A phenylalanine on a helix, flanked by acidic residues and lying near a loop with exposed backbone, marks the binding site on the target, a DsrH/TusB family sulfur metabolism protein from Succinimonas. The binder is a helical minibinder of 80 residues. All structures and binding outcomes here are computed predictions, and none comes from an assay.

Target sequence: MDNTEKSQVAPGKTSEALPETAAEDNNLAGTAVSPASSAPRVFIINTDPRNSDILSRCLKTMHPDDILYLMGDGVNALLDDELFDVLTDVPSLYVSSYDMTARGINVFCGEEANAAQLVELVSKYGSPVTFK

Starting binder: SKELKRVAKRLLEIAKETGDFQEVYRFYKEQRKKLPRSYSQKLSRFFKKFVRAVKKAQSKGFSLKESLRRAARAFLEELN

Predicted structure:
């Protein structure tokens, strides 16, 4: 039961491809098992996506377990009805609390996030893709 | 679709009772996971209309809490 309504960062697992350094695989109970999935990526939209196809192009590029992070003018997507509708069903969505507050936005989907949470996401999943 | 109507009514009651959009959104997402796909899509369309009504009330100058209450009351009247 999702009573707390805490969105979890999609559990990202780094793909464990066997490196060319097979000699380092001393602990290889599962070396014959290639990881099939790629790790989640962090996608950032930080420019106003209204009157553009930025959000739709970004979502087409994302896999279901990828993470969307709206910051700066990117939070203005929440002000457009059609973009808001699309965002309601994004599985892993974060929205900058600072940028929402600065723009008076208090109806939003996803989870509020601050800069520290963005740093945590980048530390866990690697360099973000800033989508333009 | 008695079940879908019950879920929609509960969503509206949460909006009216709590005045907290995030509580409404969390309930909506929880129900989307539980419902059969066709009902889930209908709930999605219902939720989107409700959000538009909330935002429209905000644009008239009402607080978020009052906007939720106004939108919820109007939608409850339509369901009954």
């Amino acid at each position: 039961m999702d009573n707390t309504e805490k969105s979890q960062v999609a559990p990202g697992k780094t793909s464990e491809a066997l490196p060319e350094t097979a000699a380092e695989d001393n602990n290889l109970a599962g070396t014959a098992v290639s990881p099939a999935s790629s790790a989640p990526r962090v996608f950032i939209i930080n420019t106003d996506p209204r009157n553009s196809d930025i959000l739709s192009r970004c979502l087409k590029t994302m896999h279901p377990d990828d993470i969307l992070y709206l910051m700066g003018d990117g939070v203005n997507a929440l002000l457009d009805d059609e973009l808001f509708d699309v965002l309601t069903d994004v599985p892993s969505l974060y929205v900058s609390s600072y940028d929402m507050t600065a723009r008076g936005i208090n109806v939003f989907c996803g989870e509020e996030a601050n800069a520290a949470q963005l740093v945590e996401l980048v530390s866990k999943y690697g360099s973000p893709v800033t989508f333009k | 679709s008695k079940e879908l109507k019950r879920v929609a009514k509960r969503l509206l009651e949460i909006a009216k009772e709590t005045g907290d959009f995030q509580e409404v959104y969390r309930f909506y997402k929880e129900q989307r996971k539980k419902l059969p796909r066709s009902y889930s899509q209908k709930l999605s369309r219902f939720f989107k209309k409700f959000v538009r009504a909330v935002k429209k009330a905000q644009s008239k100058g009402f607080s978020l809490k009052e906007s939720l209450r106004r939108a919820a009351r109007a939608f409850l009247e339509e369901l009954n």

Each round makes one edit to the parent, the best design so far.

## Round 1: Y25S

Y25S is expected to weaken binding greatly. The binder's Tyr25, on helix 2, lies against the target's Cys109 and Gly110 and hydrogen bonds to the Gly110 backbone. Serine only grazes Gly110, and despite new contacts elsewhere, the binder's Arg52 loses a salt bridge. The small side chain probably leaves this loop uncovered.

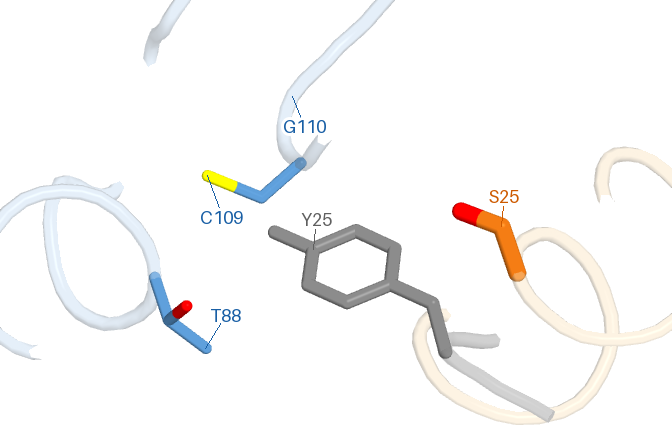
Y25S near the target's Thr88, Cys109 and Gly110, with the old side chain gray, the new one orange and target residues blue. Each close-up shows one of several predicted models, with close polar atoms joined by dashes; only those that persist from model to model count as bonds in the text.

## Round 2: E30D

Following E30D, the target is predicted to be bound about as well as by the parent, which stays. Neither glutamate nor aspartate at this helix 2 position makes a lasting target contact, so shortening the side chain while keeping its charge plausibly matters little.

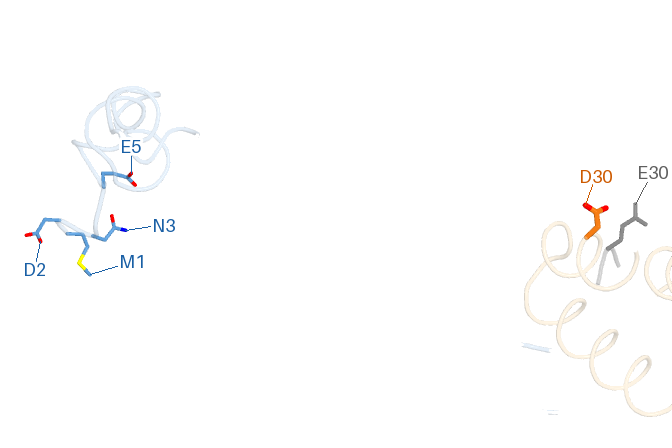
E30D with the target's Met1, Asp2, Asn3 and Glu5.

## Round 3: R52F

With R52F introduced, the modelled affinity falls sharply. The binder's Arg52, on helix 3, rests against the target's Asp81 and forms salt bridges with both Asp81 and Asp85. Phenylalanine only brushes Asp81 and has no charge to offer either carboxylate, which likely accounts for the loss.

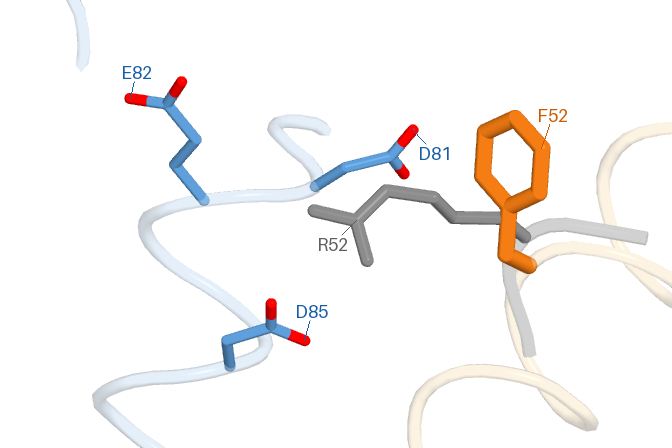
R52F beside the target's Asp81, Glu82 and Asp85.

## Round 4: K33Y

The K33Y variant roughly keeps the parent's computed binding strength and is not carried forward. The binder's Lys33, on helix 2, has no stable target contact, and tyrosine just skims the target's Asp89 and Pro91. The binder's Lys48 adds a hydrogen bond to the Asp85 backbone, without evident benefit.

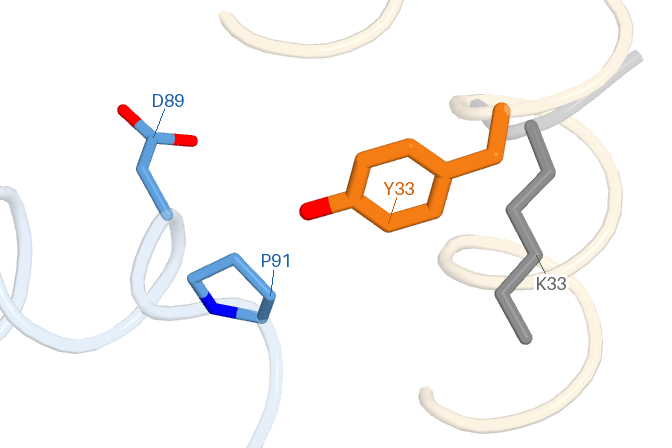
K33Y near the target's Asp89 and Pro91, with the old binder laid onto the new pose.

## Round 5: R52E

R52E is expected to weaken binding substantially. Glutamate loses arginine's salt bridges to the target's Asp81 and Asp85 and makes no persistent contact, probably because like charges repel. The binder's Lys55 picks up a salt bridge with Asp81, but this does not make up the difference.

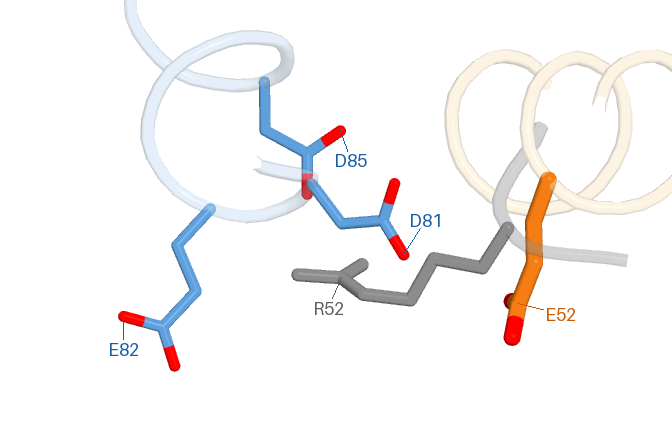
R52E beside the target's Asp81, Glu82 and Asp85.

## Round 6: L64D

After L64D, predicted binding is worse than the parent's. The binder's Leu64, on helix 4, sits against the target's Asn106. Aspartate keeps that contact and adds a hydrogen bond, while the binder's Gln58 loses its own bond to Asn106. Two contacts also form near the target's Thr88 and Val90. Trading one hydrogen bond for another may not repay the cost of desolvating a charge.

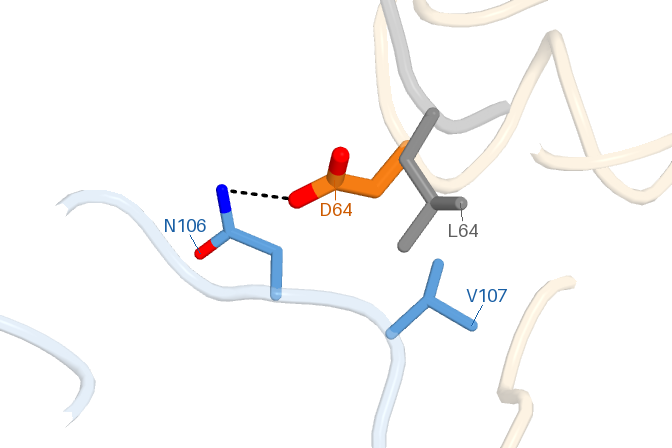
L64D beside the target's Asn106 and Val107.

## Round 7: K55L

With K55L introduced, the computed affinity drops steeply. The binder's Lys55, on helix 3, lays its hydrocarbon stem against the target's Phe84 and Val107 and hydrogen bonds to the Leu78 backbone. Leucine could supply a nonpolar surface but lacks the reach and the amino group. The variant cannot be placed reliably on the target, so this explanation rests on the parent's contacts.

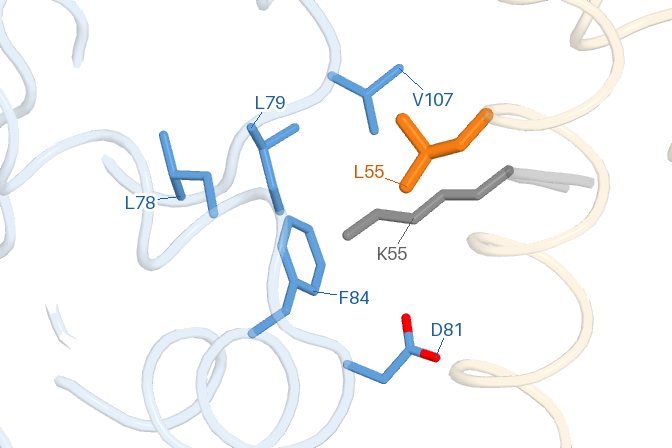
K55L with the target's Leu78, Leu79, Asp81, Phe84 and Val107.

## Round 8: Y25I

The Y25I variant holds about the parent's predicted strength, and tyrosine is retained. Isoleucine gives up the hydrogen bond to the target's Gly110 but nestles against Phe84 and Cys109. The binder's Lys55 trades its Phe84 contact for a salt bridge with Asp81, and Arg52 loses its bridge to Asp85. Set beside the serine result, this suggests that nonpolar bulk matters more at position 25 than the hydrogen bond does.

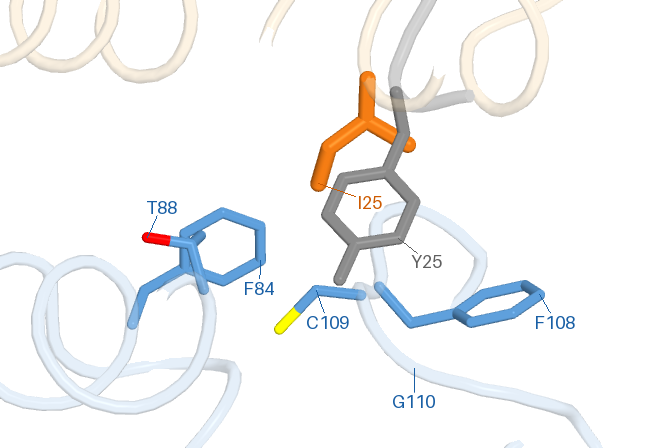
Y25I with the target's Phe84, Thr88, Phe108, Cys109 and Gly110.

## Round 9: Y28F

Y28F is expected to improve binding, and the variant becomes the parent. The binder's Tyr28, on helix 2, makes only glancing contact with the target's Thr88 and Asp89, and phenylalanine lightly touches Thr88 alone. Nearby, the binder's Phe47 settles against Thr88 and Arg32 hydrogen bonds to its backbone. Removing the hydroxyl may let these neighbours fit more closely, since the ring itself gains no contact.

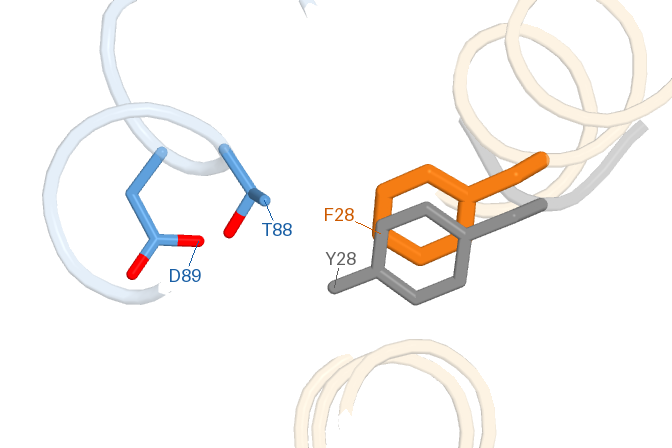
Y28F near the target's Thr88 and Asp89.

## Round 10: Q58K

Following Q58K, the model has the target bound less well than by the parent. The binder's Gln58, on helix 3, hydrogen bonds to the target's Asn106. Lysine also makes this bond and reaches Val107, but the binder shifts on the target. The local contacts do not explain the decline, though the shift may contribute.

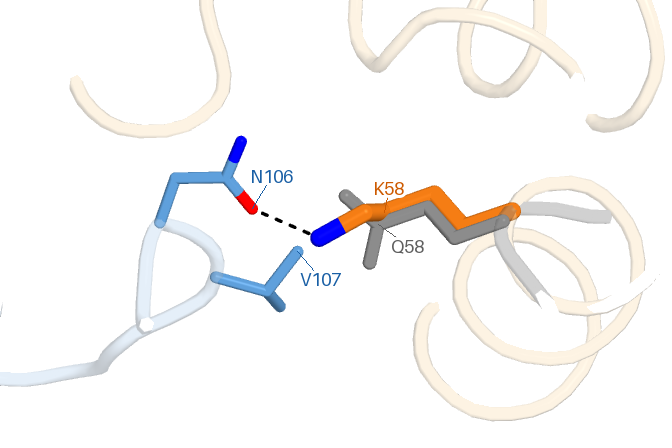
Q58K beside the target's Asn106 and Val107.

## Round 11: K55I

With K55I introduced, the predicted affinity falls a long way. In the current parent, Lys55 forms a salt bridge with the target's Asp81 in addition to its contacts with Leu78, Phe84 and Val107. Isoleucine, like leucine, yields no trustworthy binding arrangement. Both results suggest that a branched hydrocarbon cannot replace a long stem with a charged tip.

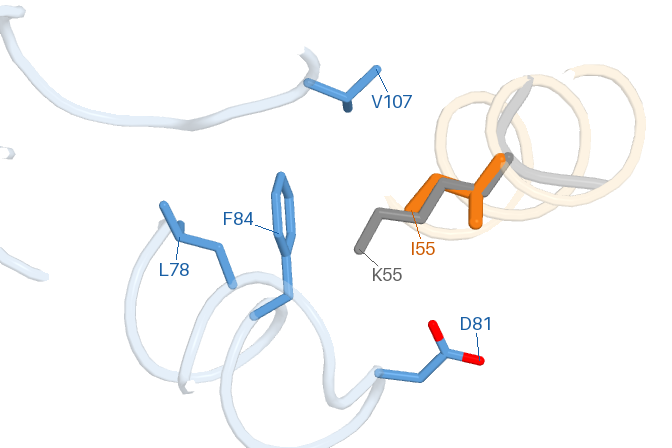
K55I with the target's Leu78, Asp81, Phe84 and Val107, the variant laid onto the earlier design's pose.

## Round 12: R32V

The R32V variant gains computed strength over the parent and replaces it. The binder's Arg32, on helix 2, forms a salt bridge with the target's Asp89 and a hydrogen bond to the Thr88 backbone. Valine makes no lasting contact, and the binder's Lys29 takes over the bond to Thr88. The contacts do not fully explain the gain, but they show that this salt bridge is dispensable in the model.

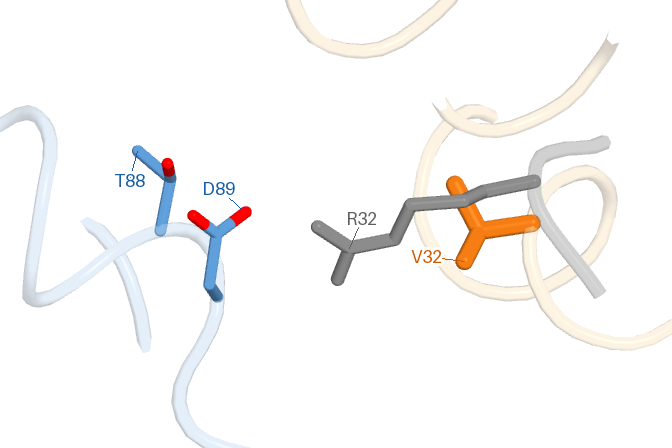
R32V near the target's Thr88 and Asp89.

## Round 13: Q22Y

Q22Y is expected to weaken binding markedly. The binder's Gln22, on helix 2, lies against the target's Phe108 and hydrogen bonds to the Gly110 backbone. Tyrosine keeps only the Phe108 contact. The binder's Lys29 also loses its bond to Thr88, although Lys48 gains one to Asp85. A slim, flexible amide probably meets the loop backbone in a way that a rigid ring cannot.

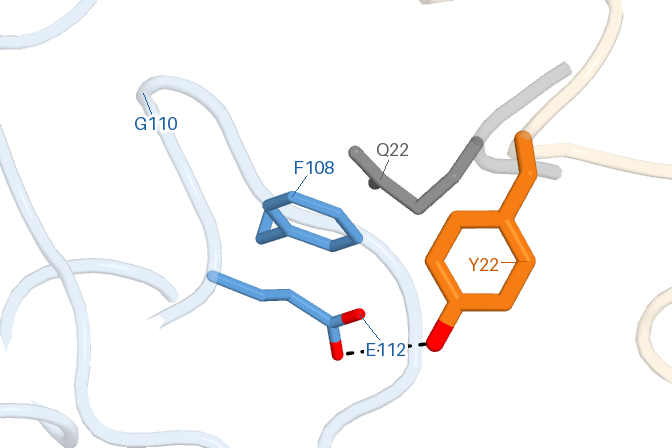
Q22Y with the target's Phe108, Gly110 and Glu112.

## Round 14: F21M

Following F21M, the target is predicted to be bound better than by the parent, so the edit is carried forward. The binder's Phe21, on helix 2, contacts the target's Val107, whereas methionine covers both Val107 and Phe108. Three polar contacts also appear, from the binder's Gln22 to the Glu112 backbone, Arg26 to Glu111 and Ser44 to Asp89. The flexible side chain may let the helix seat more closely along the loop.

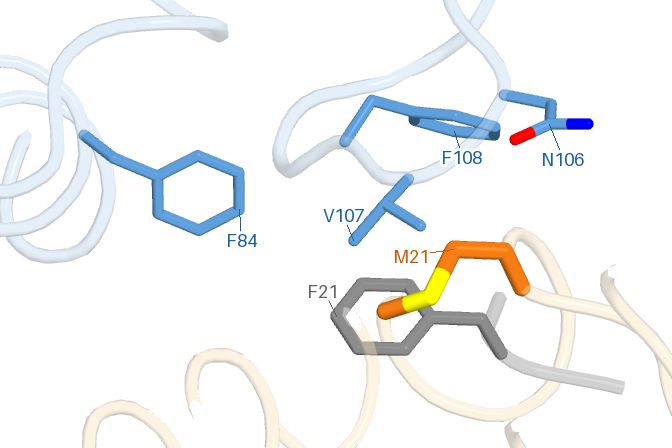
F21M with the target's Phe84, Asn106, Val107 and Phe108.

## Round 15: Q22W

With Q22W introduced, the modelled affinity declines sharply. The parent's Gln22 now touches the target's Phe108 and Glu111 and hydrogen bonds to the backbone of Gly110 and Glu112. Tryptophan contacts Met100, Phe108, Glu111 and Glu112 and bonds to Glu112, but loses the Gly110 bond. The binder shifts, and its Arg26, Lys29 and Ser44 each lose a polar contact. As with tyrosine, a large ring appears to disrupt more than it adds.

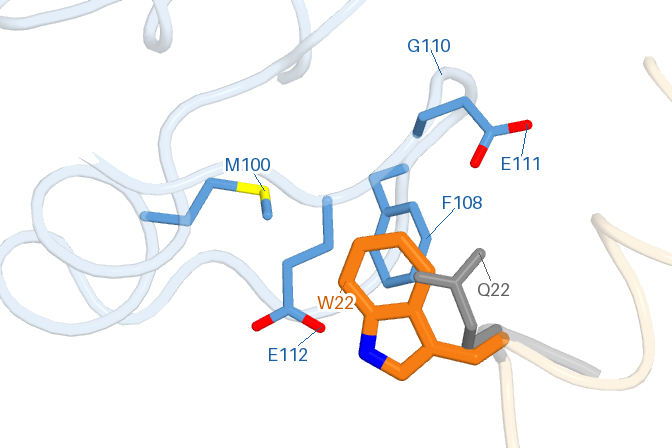
Q22W with the target's Met100, Phe108, Gly110, Glu111 and Glu112, the old binder laid onto the new pose.

## Round 16: R52L

The R52L variant loses much of the parent's predicted strength. Leucine still rests against the target's Asp81 but cannot form arginine's salt bridges to Asp81 and Asp85. The binder's Gln22 and Ser44 also lose hydrogen bonds to Gly110 and Asp89, respectively. Aromatic, acidic and aliphatic replacements all fare poorly, which points to the positive charge as the key feature.

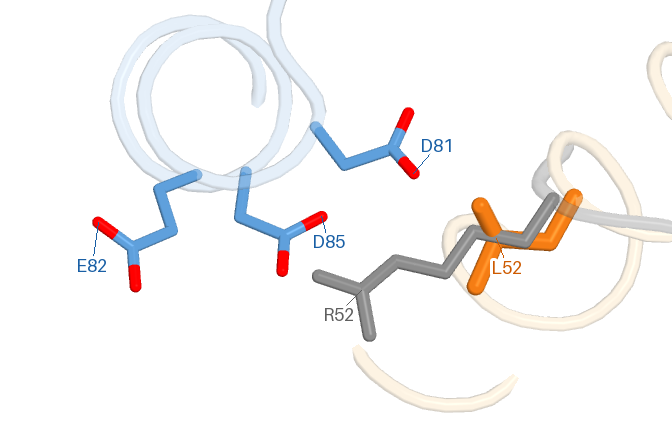
R52L beside the target's Asp81, Glu82 and Asp85.

## The final design

The best design is the round 14 variant, carrying Y28F, R32V and F21M. It is predicted to bind far better than the starting binder, and its interface is modelled with confidence.

Final binder: SKELKRVAKRLLEIAKETGDMQEVYRFFKEQVKKLPRSYSQKLSRFFKKFVRAVKKAQSKGFSLKESLRRAARAFLEELN

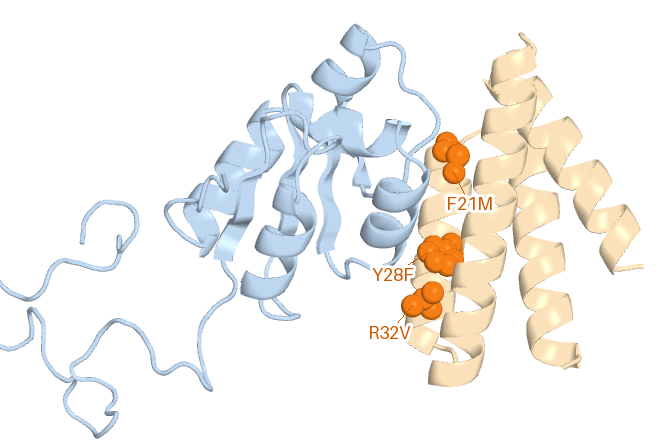
The final complex, with the target pale blue, the binder pale orange and the side chains that differ from the start as orange spheres.

## What the target wants from a binder

On helix 3, the predictions favor long, positively charged side chains facing the target's acidic helix. The binder's Arg52 pairs with Asp81 and Asp85, while Lys55 combines polar contacts to Leu78 and Asp81 with nonpolar contacts to Phe84 and Val107. Hydrophobic replacements at either position, or an acid at 52, are best avoided.

Along the target's stretch from Asn106 to Glu112, the predictions favor flexible methionine at binder position 21, glutamine rather than an aromatic ring at 22, and bulk such as tyrosine or isoleucine, not serine, at 25. Beside Asn106, Gln58 and Leu64 are preferred to the charged replacements tried.

Near the target's Thr88 and Asp89, the predictions favor phenylalanine over tyrosine at binder position 28 and valine over arginine at 32, while positions 30 and 33 tolerate the edits tried. The binder's Arg26, Lys29, Ser44, Phe47, Lys48 and Val51 complete the modelled interface but are untested. An added contact is not enough by itself, especially when it displaces those that neighbouring residues already make.